An antibody Fv against an NTF2 fold domain-containing protein

One glutamate stands out on this target, an NTF2 fold domain-containing protein from Burkholderiales: it is the only acidic side chain in a site made mostly of greasy strand residues, with a few polar ones and a basic C-terminal end. The binder is an antibody Fv, and its residues carry the prefixes H: and L: for the heavy and light chains; residues without a prefix belong to the target. Numbering is sequential along each chain shown, not an antibody scheme.

Target sequence: MEISNIVHSEKMAAELAEVYIANIYGQKAAERQKPYLVTQVDGYWQVIGGMHKRQLGGTFEIHIAKDDGSILQLIHSR
Starting design: VH: EVQLVESGGGLVQPGGSLRLSCAASGFTFSSYSMSWVRQAPGKGLEWVATIYTSRGSTYYLDSVKGRFTISRDSSKNTLYLQMNSLRAEDTAVYYCAPNRHSRFAYWGQGTLVTVSS VL: DIQMTQSPSSLSASVGDRVTITCKASQNVYKLVAWYQQKPGKAPKTLIYLASRLHTGVPSRFSGSGSGTDFTLTISSLQPEDFATYFCLQSLAYPYTFGQGTKVEIK

Computed backbone of the complex, before any changes:
Amino acid sequence: MEISNIVHSEKMAAELAEVYIANIYGQKAAERQKPYLVTQVDGYWQVIGGMHKRQLGGTFEIHIAKDDGSILQLIHSR
Amino acid sequence: EVQLVESGGGLVQPGGSLRLSCAASGFTFSSYSMSWVRQAPGKGLEWVATIYTSRGSTYYLDSVKGRFTISRDSSKNTLYLQMNSLRAEDTAVYYCAPNRHSRFAYWGQGTLVTVSS
Amino acid sequence: DIQMTQSPSSLSASVGDRVTITCKASQNVYKLVAWYQQKPGKAPKTLIYLASRLHTGVPSRFSGSGSGTDFTLTISSLQPEDFATYFCLQSLAYPYTFGQGTKVEIK
Repeated sequence: MEISNIVHSEKMAAELAEVYIANIYGQKAAERQKPYLVTQVDGYWQVIGGMHKRQLGGTFEIHIAKDDGSILQLIHSR
Repeated sequence: EVQLVESGGGLVQPGGSLRLSCAASGFTFSSYSMSWVRQAPGKGLEWVATIYTSRGSTYYLDSVKGRFTISRDSSKNTLYLQMNSLRAEDTAVYYCAPNRHSRFAYWGQGTLVTVSS
Repeated sequence: DIQMTQSPSSLSASVGDRVTITCKASQNVYKLVAWYQQKPGKAPKTLIYLASRLHTGVPSRFSGSGSGTDFTLTISSLQPEDFATYFCLQSLAYPYTFGQGTKVEIK
């Protein structure tokens, strides 16, 4: 079953990205990369974690489908 | 319409170097990441490295970090893999494979690298 | 690293058979699984991505299902051109990892 355009705003894309990143890499990783950079692309949202001084590891980049909120691609710099 | 032509493979001794090339056409590079995937003779597939064409970020299999460098020349739509300090376990067919939406959407024909004394 | 374990390693089947290949991830990979077909001496071909989406040009007898850790590739009615080796791939996290492959042979 599919309902289209579920992720209809930058705010929703950022919130959903936070949930995914927290589940995959931990709550601390999601929090310390805020604020997120959100870019609208045809068919999906690109959400990129921010660099913070004292941050260890890389930043995330996640592509979230506008239609259903599913992960299309996940990239994590080390 | 999509064309991916790998070249630069060959026979090399352990410790040697090779540079692989993949000439690409028929798709918009900024929409894809570019990857190398290898296959040892009679074995399965192994991801080696990825470069994101829009950002230039690179990622490597741990066993090749520090020895292999993935790069591209945007003016020639060409992907490269510089392979230094080659080891016998690097022997494989190397495929050029653009990635989008969590799959390798296209595959080249592969180029064989043999590392042997 | 995320391990992808395919079952079976090989199978024998006849033209017209329904074939099912499974792939189990060592951790949740959501739907970030793709399936590839490879014939001897040839480059792989992409069949399925995002667990269940059919890649352009792939016959509808191929289908994929699953999410989380358990994934299935199904060939509804095996054709002569389908005798090949099949690989799953996870792309949730680097290193991207393939299953070990499943060889489908003529019975």

Every structure and outcome below is computed, and nobody has yet tested these effects in an experiment.

In the starting model, the glutamate, Glu61, forms a salt bridge with H:Arg55. Nearby, H:Tyr52 and H:Tyr59 cover Ile75. H:Asn99, H:His101 and H:Ser102 line up along Leu72 and Gln73, while the light chain lays mostly apolar side chains over Ile24, Ile71, Leu72 and Leu74.

1. The first variant combines H:Ser102 to Gly with L:Tyr30 to Asn. H:Ser102 hydrogen-bonds to Leu72 and Gln73; L:Tyr30 lies against Tyr20, Ile24 and Ile71. The pair is predicted to bind much more weakly than the starting design, which stays in place. The model finds no reliable placement, so the new contacts are unknown. Glycine has no side chain to hydrogen-bond, and asparagine lacks tyrosine's aromatic ring; either loss could contribute.

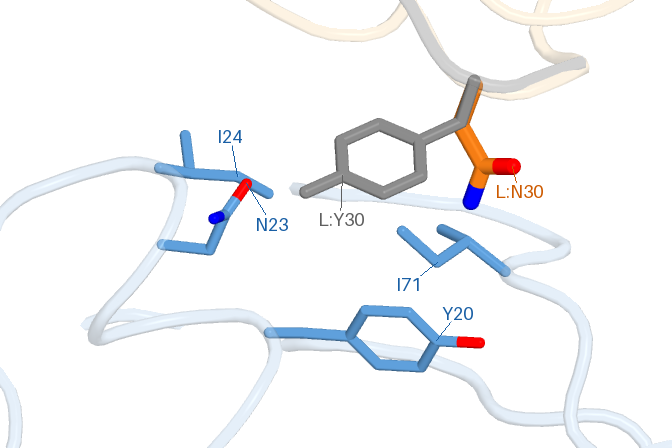
L:Tyr30 to Asn near target residues Tyr20, Asn23, Ile24 and Ile71, with the old side chain gray, the new one orange and the target blue. The close-ups each come from a single predicted structure, whose polar contacts are dashed; only those that persist from model to model count as bonds in the text.

2. Next come L:Tyr30 to Leu and L:Leu32 to Tyr, which move the aromatic ring between neighbouring positions. L:Leu32 rests on Ile71, beside the patch that L:Tyr30 covers. The swap is predicted to be strongly deleterious, and the best design so far is unchanged. Again no trustworthy pose emerges. Perhaps the two sites differ in the side-chain size they accept, but the contacts cannot show it.

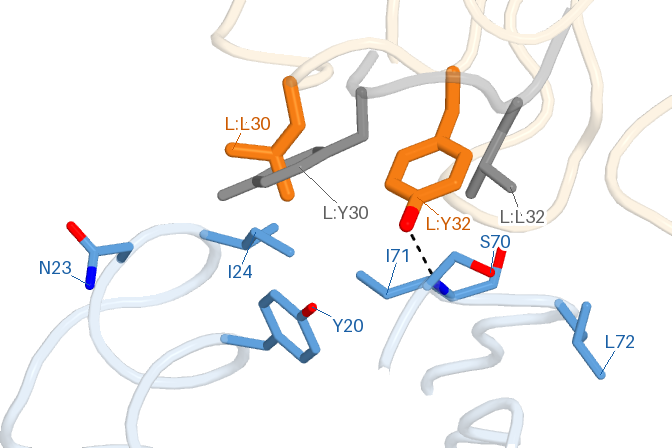
L:Tyr30 to Leu and L:Leu32 to Tyr, with target residues Tyr20, Asn23, Ile24, Ser70, Ile71 and Leu72.

3. L:Ser91 to Gly is a single mutation at a residue that sits near Leu74 without a firm contact. By the model this variant is less likely to bind, and it is set aside. L:Gly91 is no closer to Leu74. Elsewhere, H:Ser54 gains a hydrogen bond to Glu61 and H:His101 reaches Tyr44 and His63, but H:Asn99 loses Gln73. The contacts do not explain the result; glycine's added flexibility may play a part.

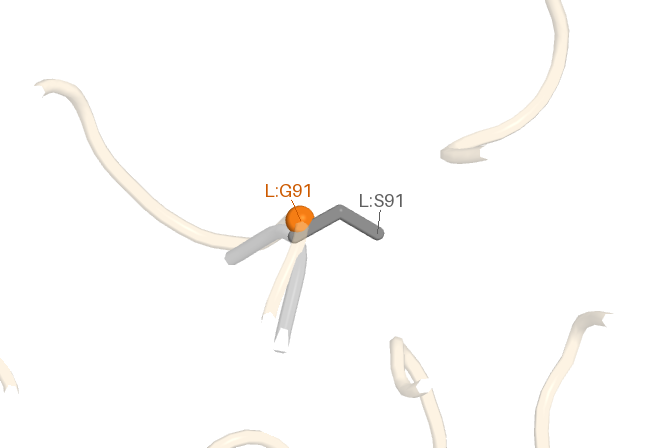
L:Ser91 to Gly, with no target residue close enough to be drawn.

4. H:Arg55 to Gly and H:Asn99 to Gln are tried together, touching the salt bridge to Glu61 and the hydrogen bond to Gln73. The modelled interface deteriorates, and the earlier design is kept. The binder shifts on the target, and neither new residue makes a lasting contact, though H:His101 now meets Tyr44. Glycine cannot offer the positive charge that Glu61 would attract, a plausible part of the loss.

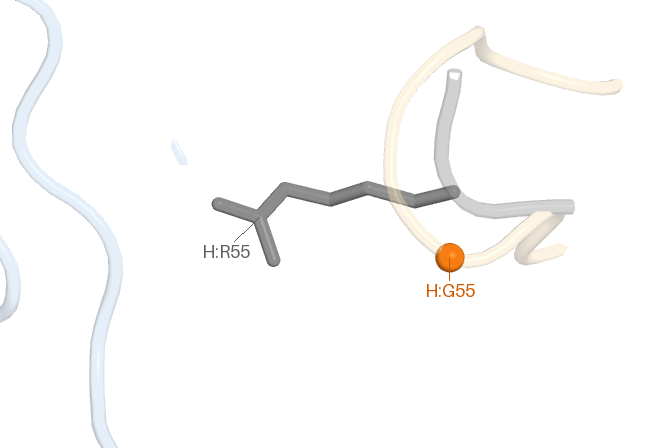
H:Arg55 to Gly, with the old binder laid onto the new pose and no target residue close enough to be drawn.

5. This variant carries L:Leu32 to Phe and L:Leu92 to Met, at residues that rest on Ile71 and Leu74 respectively. The pair is predicted to be neutral, and the best design so far is retained. L:Phe32 covers both Ile71 and Leu74, while L:Met92 turns to Tyr25. H:Arg55 trades its salt bridge for a hydrogen bond to the backbone of Gly49, and L:Tyr30 leaves Ile71. Both mutations preserve apolar character, and the gains and losses may roughly cancel.

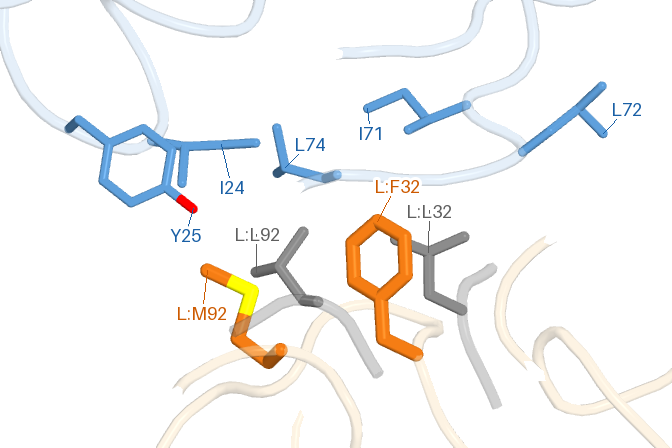
L:Leu32 to Phe and L:Leu92 to Met, with target residues Ile24, Tyr25, Ile71, Leu72 and Leu74.

6. Three mutations arrive at once: H:Tyr52 to Phe, L:Tyr30 to Lys and L:Leu50 to Gln. The old residues cover Ile75, the Tyr20, Ile24 and Ile71 patch, and Leu72. The variant is far less likely to bind, by the model, and is not carried forward. Its placement is too uncertain to read contacts from. Putting a charged and a polar side chain where apolar neighbours wait is a likely burden, though the blame cannot be divided.

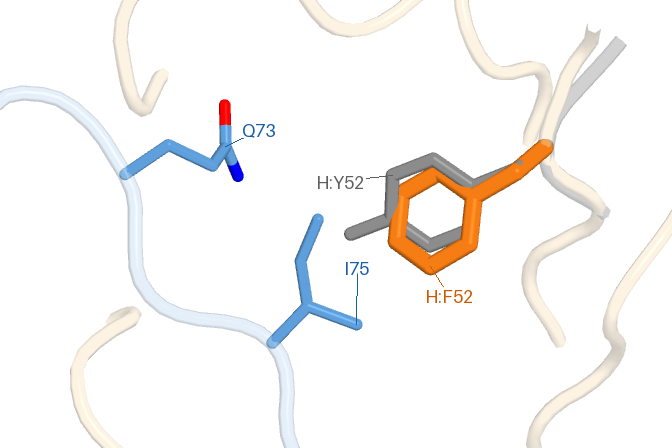
H:Tyr52 to Phe, laid onto the earlier pose, with target residues Gln73 and Ile75.

7. H:Tyr52 to Phe returns, now with H:Arg55 to Leu and L:Leu32 to Met. The original residues touch Ile75, Glu61 and Ile71 in turn. Together the mutations are predicted to be harmful, so the design beneath them stands. H:Phe52 still covers Ile75, L:Met32 spans Ile71 and Gln73, and H:Leu55 sits on Ile48. Leucine cannot replace arginine's charge opposite Glu61, which may outweigh its new apolar contact.

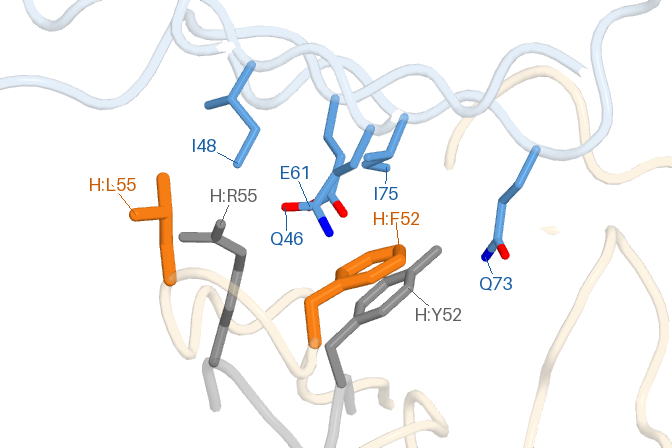
H:Tyr52 to Phe and H:Arg55 to Leu, with target residues Gln46, Ile48, Glu61, Gln73 and Ile75.

8. L:Ala93 to Val stands alone, at a position where alanine has no lasting contact with the target. This variant is predicted to bind more tightly and becomes the best design so far. L:Val93 now lies against Tyr25. The larger apolar side chain probably gains by covering the tyrosine's ring, and with no other mutation present, the improvement belongs to this one.

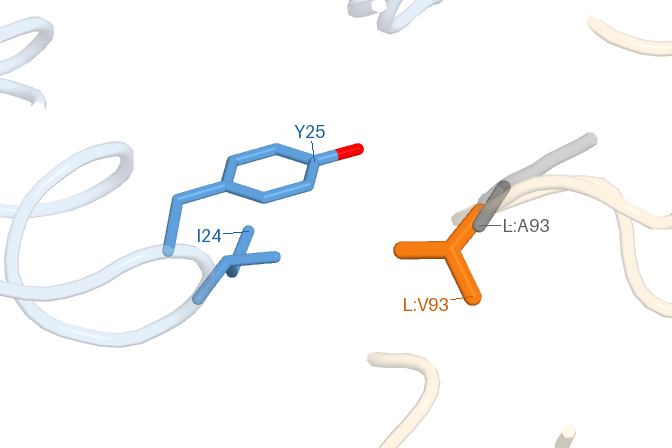
L:Ala93 to Val, with target residues Ile24 and Tyr25.

9. Building on L:Val93, H:Tyr59 to His is paired with L:Leu92 to Ile. H:Tyr59 covers Ile75 and Ser77; L:Leu92 covers Ile24 and Leu74. The model sees practically no change, and the best design so far remains. H:His59 keeps Ser77 but gives up Ile75, whereas L:Ile92 holds both of its neighbours. Isoleucine matches leucine in size and greasiness, which fits the preserved contacts.

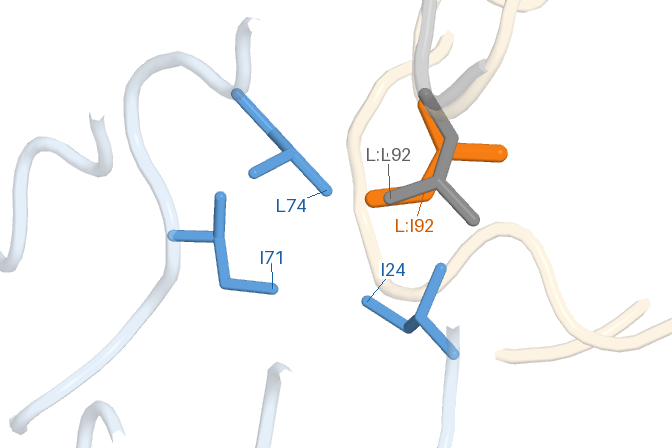
L:Leu92 to Ile, with target residues Ile24, Ile71 and Leu74.

10. L:Tyr30 to Ser and L:Tyr96 to Arg come next. L:Tyr30 now also hydrogen-bonds to Asn23, besides covering Tyr20, Ile24 and Ile71; L:Tyr96 merely approaches Leu74. The modelled interface deteriorates severely, and the variant is dropped. No dependable pose remains to compare. Serine is too small to cover what tyrosine covers, and arginine brings charge towards a leucine, so either may contribute.

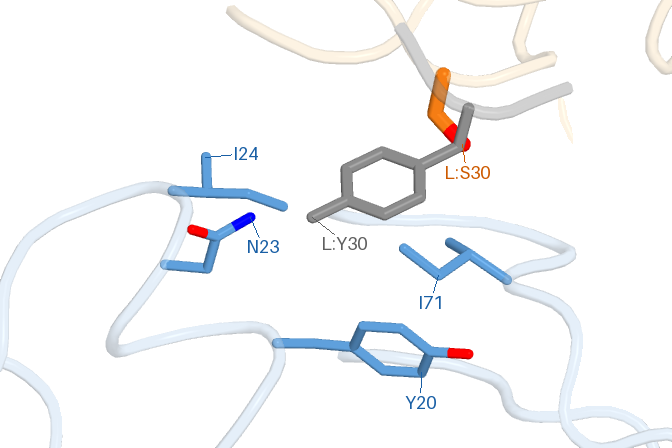
L:Tyr30 to Ser, with target residues Tyr20, Asn23, Ile24 and Ile71.

11. Here H:Arg55 to Pro, L:Leu92 to Glu and L:Tyr94 to Leu are combined. H:Arg55 now hydrogen-bonds to the backbone of Thr59, L:Leu92 covers Ile24 and Leu74, and L:Tyr94 lies close to His76. The set is predicted to be highly deleterious and is rejected. The binder adopts a different pose in which L:Glu92 hydrogen-bonds to His76, while H:Pro55 and L:Leu94 hold nothing firmly. Glutamate's charge suits an apolar pocket poorly, one probable cost among several.

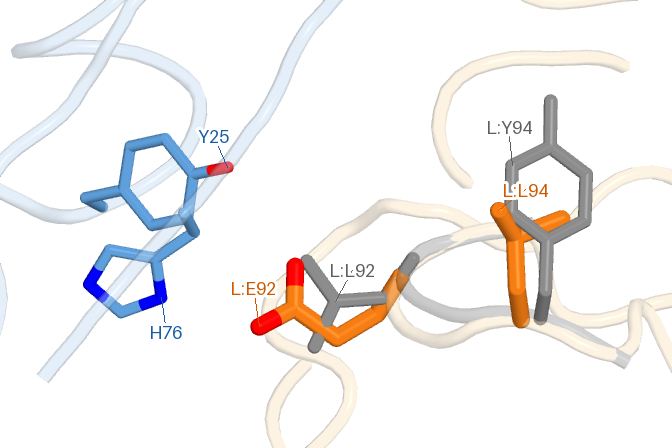
L:Leu92 to Glu and L:Tyr94 to Leu, with the old binder laid onto the new pose and target residues Tyr25 and His76.

12. H:Tyr52 to Trp, H:Arg100 to Phe and L:Tyr30 to Asp form the next variant. H:Tyr52 covers Ile75, H:Arg100 only grazes Gln73, and L:Tyr30 keeps its contacts with Tyr20, Asn23, Ile24 and Ile71. The combination is predicted to bind more weakly, leaving the best design so far as it was. H:Trp52 keeps Ile75 and adds a hydrogen bond to Glu61, but L:Asp30 hardly reaches Ile71. A short, charged side chain is a poor substitute for tyrosine there, which may offset the tryptophan's gain.

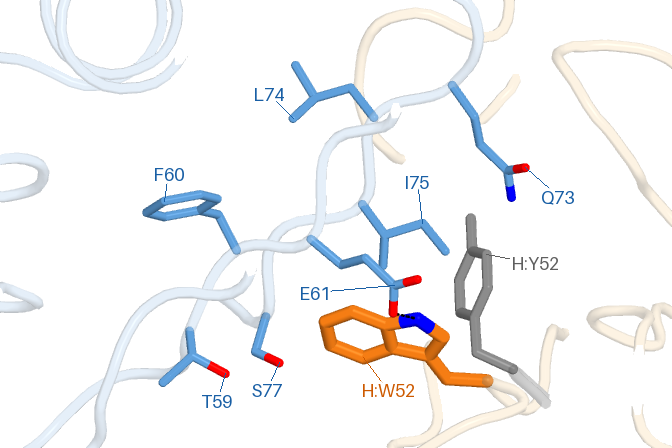
H:Tyr52 to Trp, with target residues Thr59, Phe60, Glu61, Gln73, Leu74, Ile75 and Ser77.

13. H:His101 to Tyr is joined by L:Tyr94 to Thr. H:His101 hydrogen-bonds to Gln73 through its backbone, and L:Tyr94 has only a loose approach to His76. The pair is predicted to be beneficial, and both mutations are carried forward. H:Tyr101 covers Tyr44 and Leu72, while L:Thr94 makes no firm contact. The larger aromatic side chain plausibly helps, although the threonine's share is not isolated.

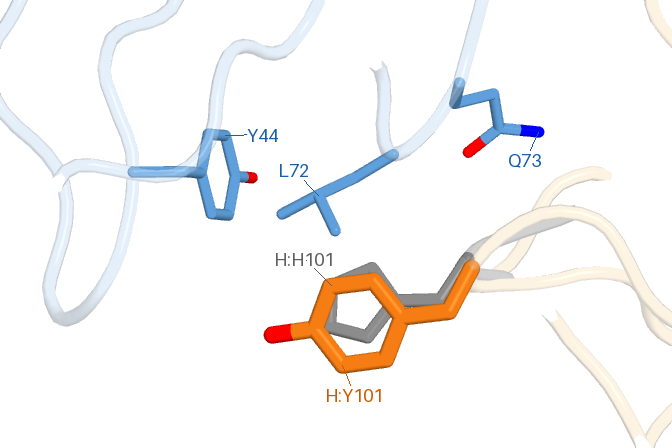
H:His101 to Tyr, with target residues Tyr44, Leu72 and Gln73.

14. L:Leu92 to Val is tested alone, at the residue covering Ile24 and Leu74. It is predicted to be deleterious, and leucine stays. L:Val92 loses that cover and instead hydrogen-bonds to Tyr25 through its backbone. H:Arg55 moves to Ile48 and Gly49, and L:Tyr30 leaves Tyr20 and Ile71. On this background, valine's smaller size may leave the apolar patch underfilled.

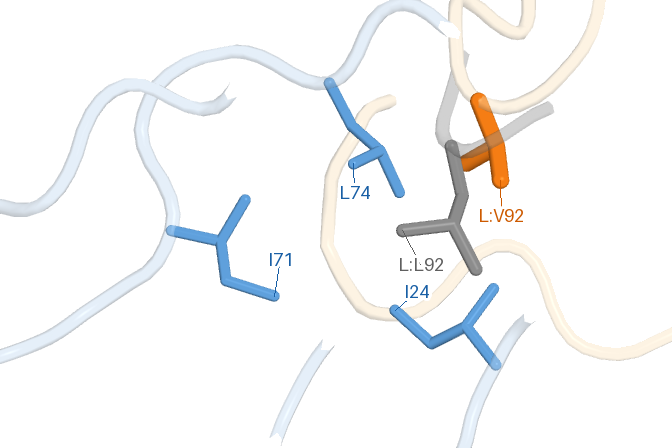
L:Leu92 to Val, with target residues Ile24, Ile71 and Leu74.

15. L:Leu92 to Val appears again, accompanied by H:Tyr52 to Thr and H:Asn99 to Gln. The old residues touch Ile24 and Leu74, Ile75, and Gln73. This time the modelled interface improves, and all three mutations enter the best design so far. The pose shifts: H:Thr52 still meets Ile75, H:Gln99 lies against Gln73, and L:Val92 again uses its backbone to reach Tyr25. H:Thr53 gains hydrogen bonds to Gln46 and Glu61, a polar match that may help offset the lost leucine contacts.

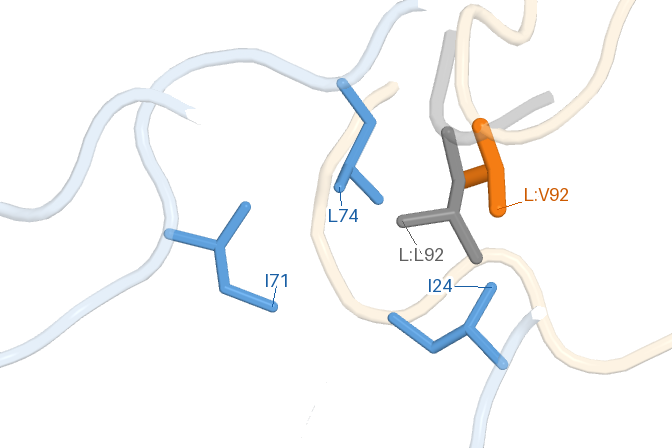
L:Leu92 to Val, with target residues Ile24, Ile71 and Leu74.

16. L:Thr94 to Asp and L:Tyr96 to Leu change the end of the third light-chain loop. In the shifted pose, L:Thr94 hydrogen-bonds to His76 and lies against it, and L:Tyr96 hydrogen-bonds to the backbone of Leu74. The variant is predicted to bind far more weakly, so neither mutation is kept. L:Asp94 gains a salt bridge with Arg78 but loses His76, and L:Leu96 holds nothing. Leucine cannot make the tyrosine's side-chain hydrogen bond, a likely part of the cost.

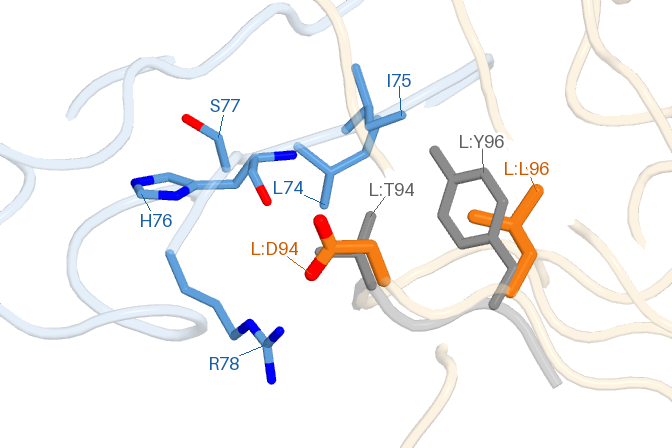
L:Thr94 to Asp and L:Tyr96 to Leu, with target residues Leu74, Ile75, His76, Ser77 and Arg78.

The variant from paragraph 15 is therefore the overall best, predicted to bind much more tightly than the starting design.

Final design: VH: EVQLVESGGGLVQPGGSLRLSCAASGFTFSSYSMSWVRQAPGKGLEWVATITTSRGSTYYLDSVKGRFTISRDSSKNTLYLQMNSLRAEDTAVYYCAPQRYSRFAYWGQGTLVTVSS VL: DIQMTQSPSSLSASVGDRVTITCKASQNVYKLVAWYQQKPGKAPKTLIYLASRLHTGVPSRFSGSGSGTDFTLTISSLQPEDFATYFCLQSVVTPYTFGQGTKVEIK

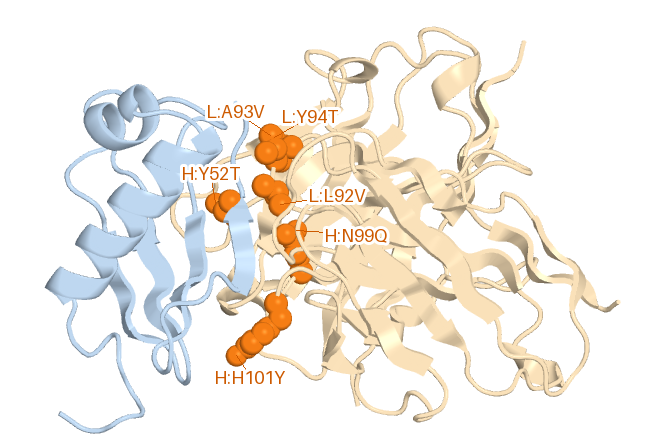
The whole final complex, with the target pale blue, the binder pale orange and the side chains that differ from the start shown as orange spheres.

What this target wants, as far as the predictions favor anything, is apolar cover for its strands with hydrogen bonds along their edges. The clearest lesson is at L:93, where valine alone improves on alanine against Tyr25. L:Ser91 is best left, since glycine alone is unfavorable. L:Tyr30 appears to need its aromatic ring: Asn, Leu, Lys, Ser and Asp all occur in losing variants, though always in company. L:32 and L:92 favor apolar side chains, and the choice at L:92 depends on its surroundings, because valine loses alone yet belongs to the best design.

On the heavy chain, the predictions favor tyrosine at H:101 over Tyr44 and Leu72, and serine at H:102 for its hydrogen bonds to Leu72 and Gln73. Threonine at H:52 and glutamine at H:99 work as part of a set, not as proven single gains. H:Arg55 is prudent to keep, since Gly, Leu and Pro all appear in losing combinations. At the light-chain edge, L:Thr94 and L:Tyr96 hold His76 and Leu74 by hydrogen bonds. The main thing to avoid is placing charge against the apolar patch, or trading these hydrogen bonds for a single salt bridge to Arg78.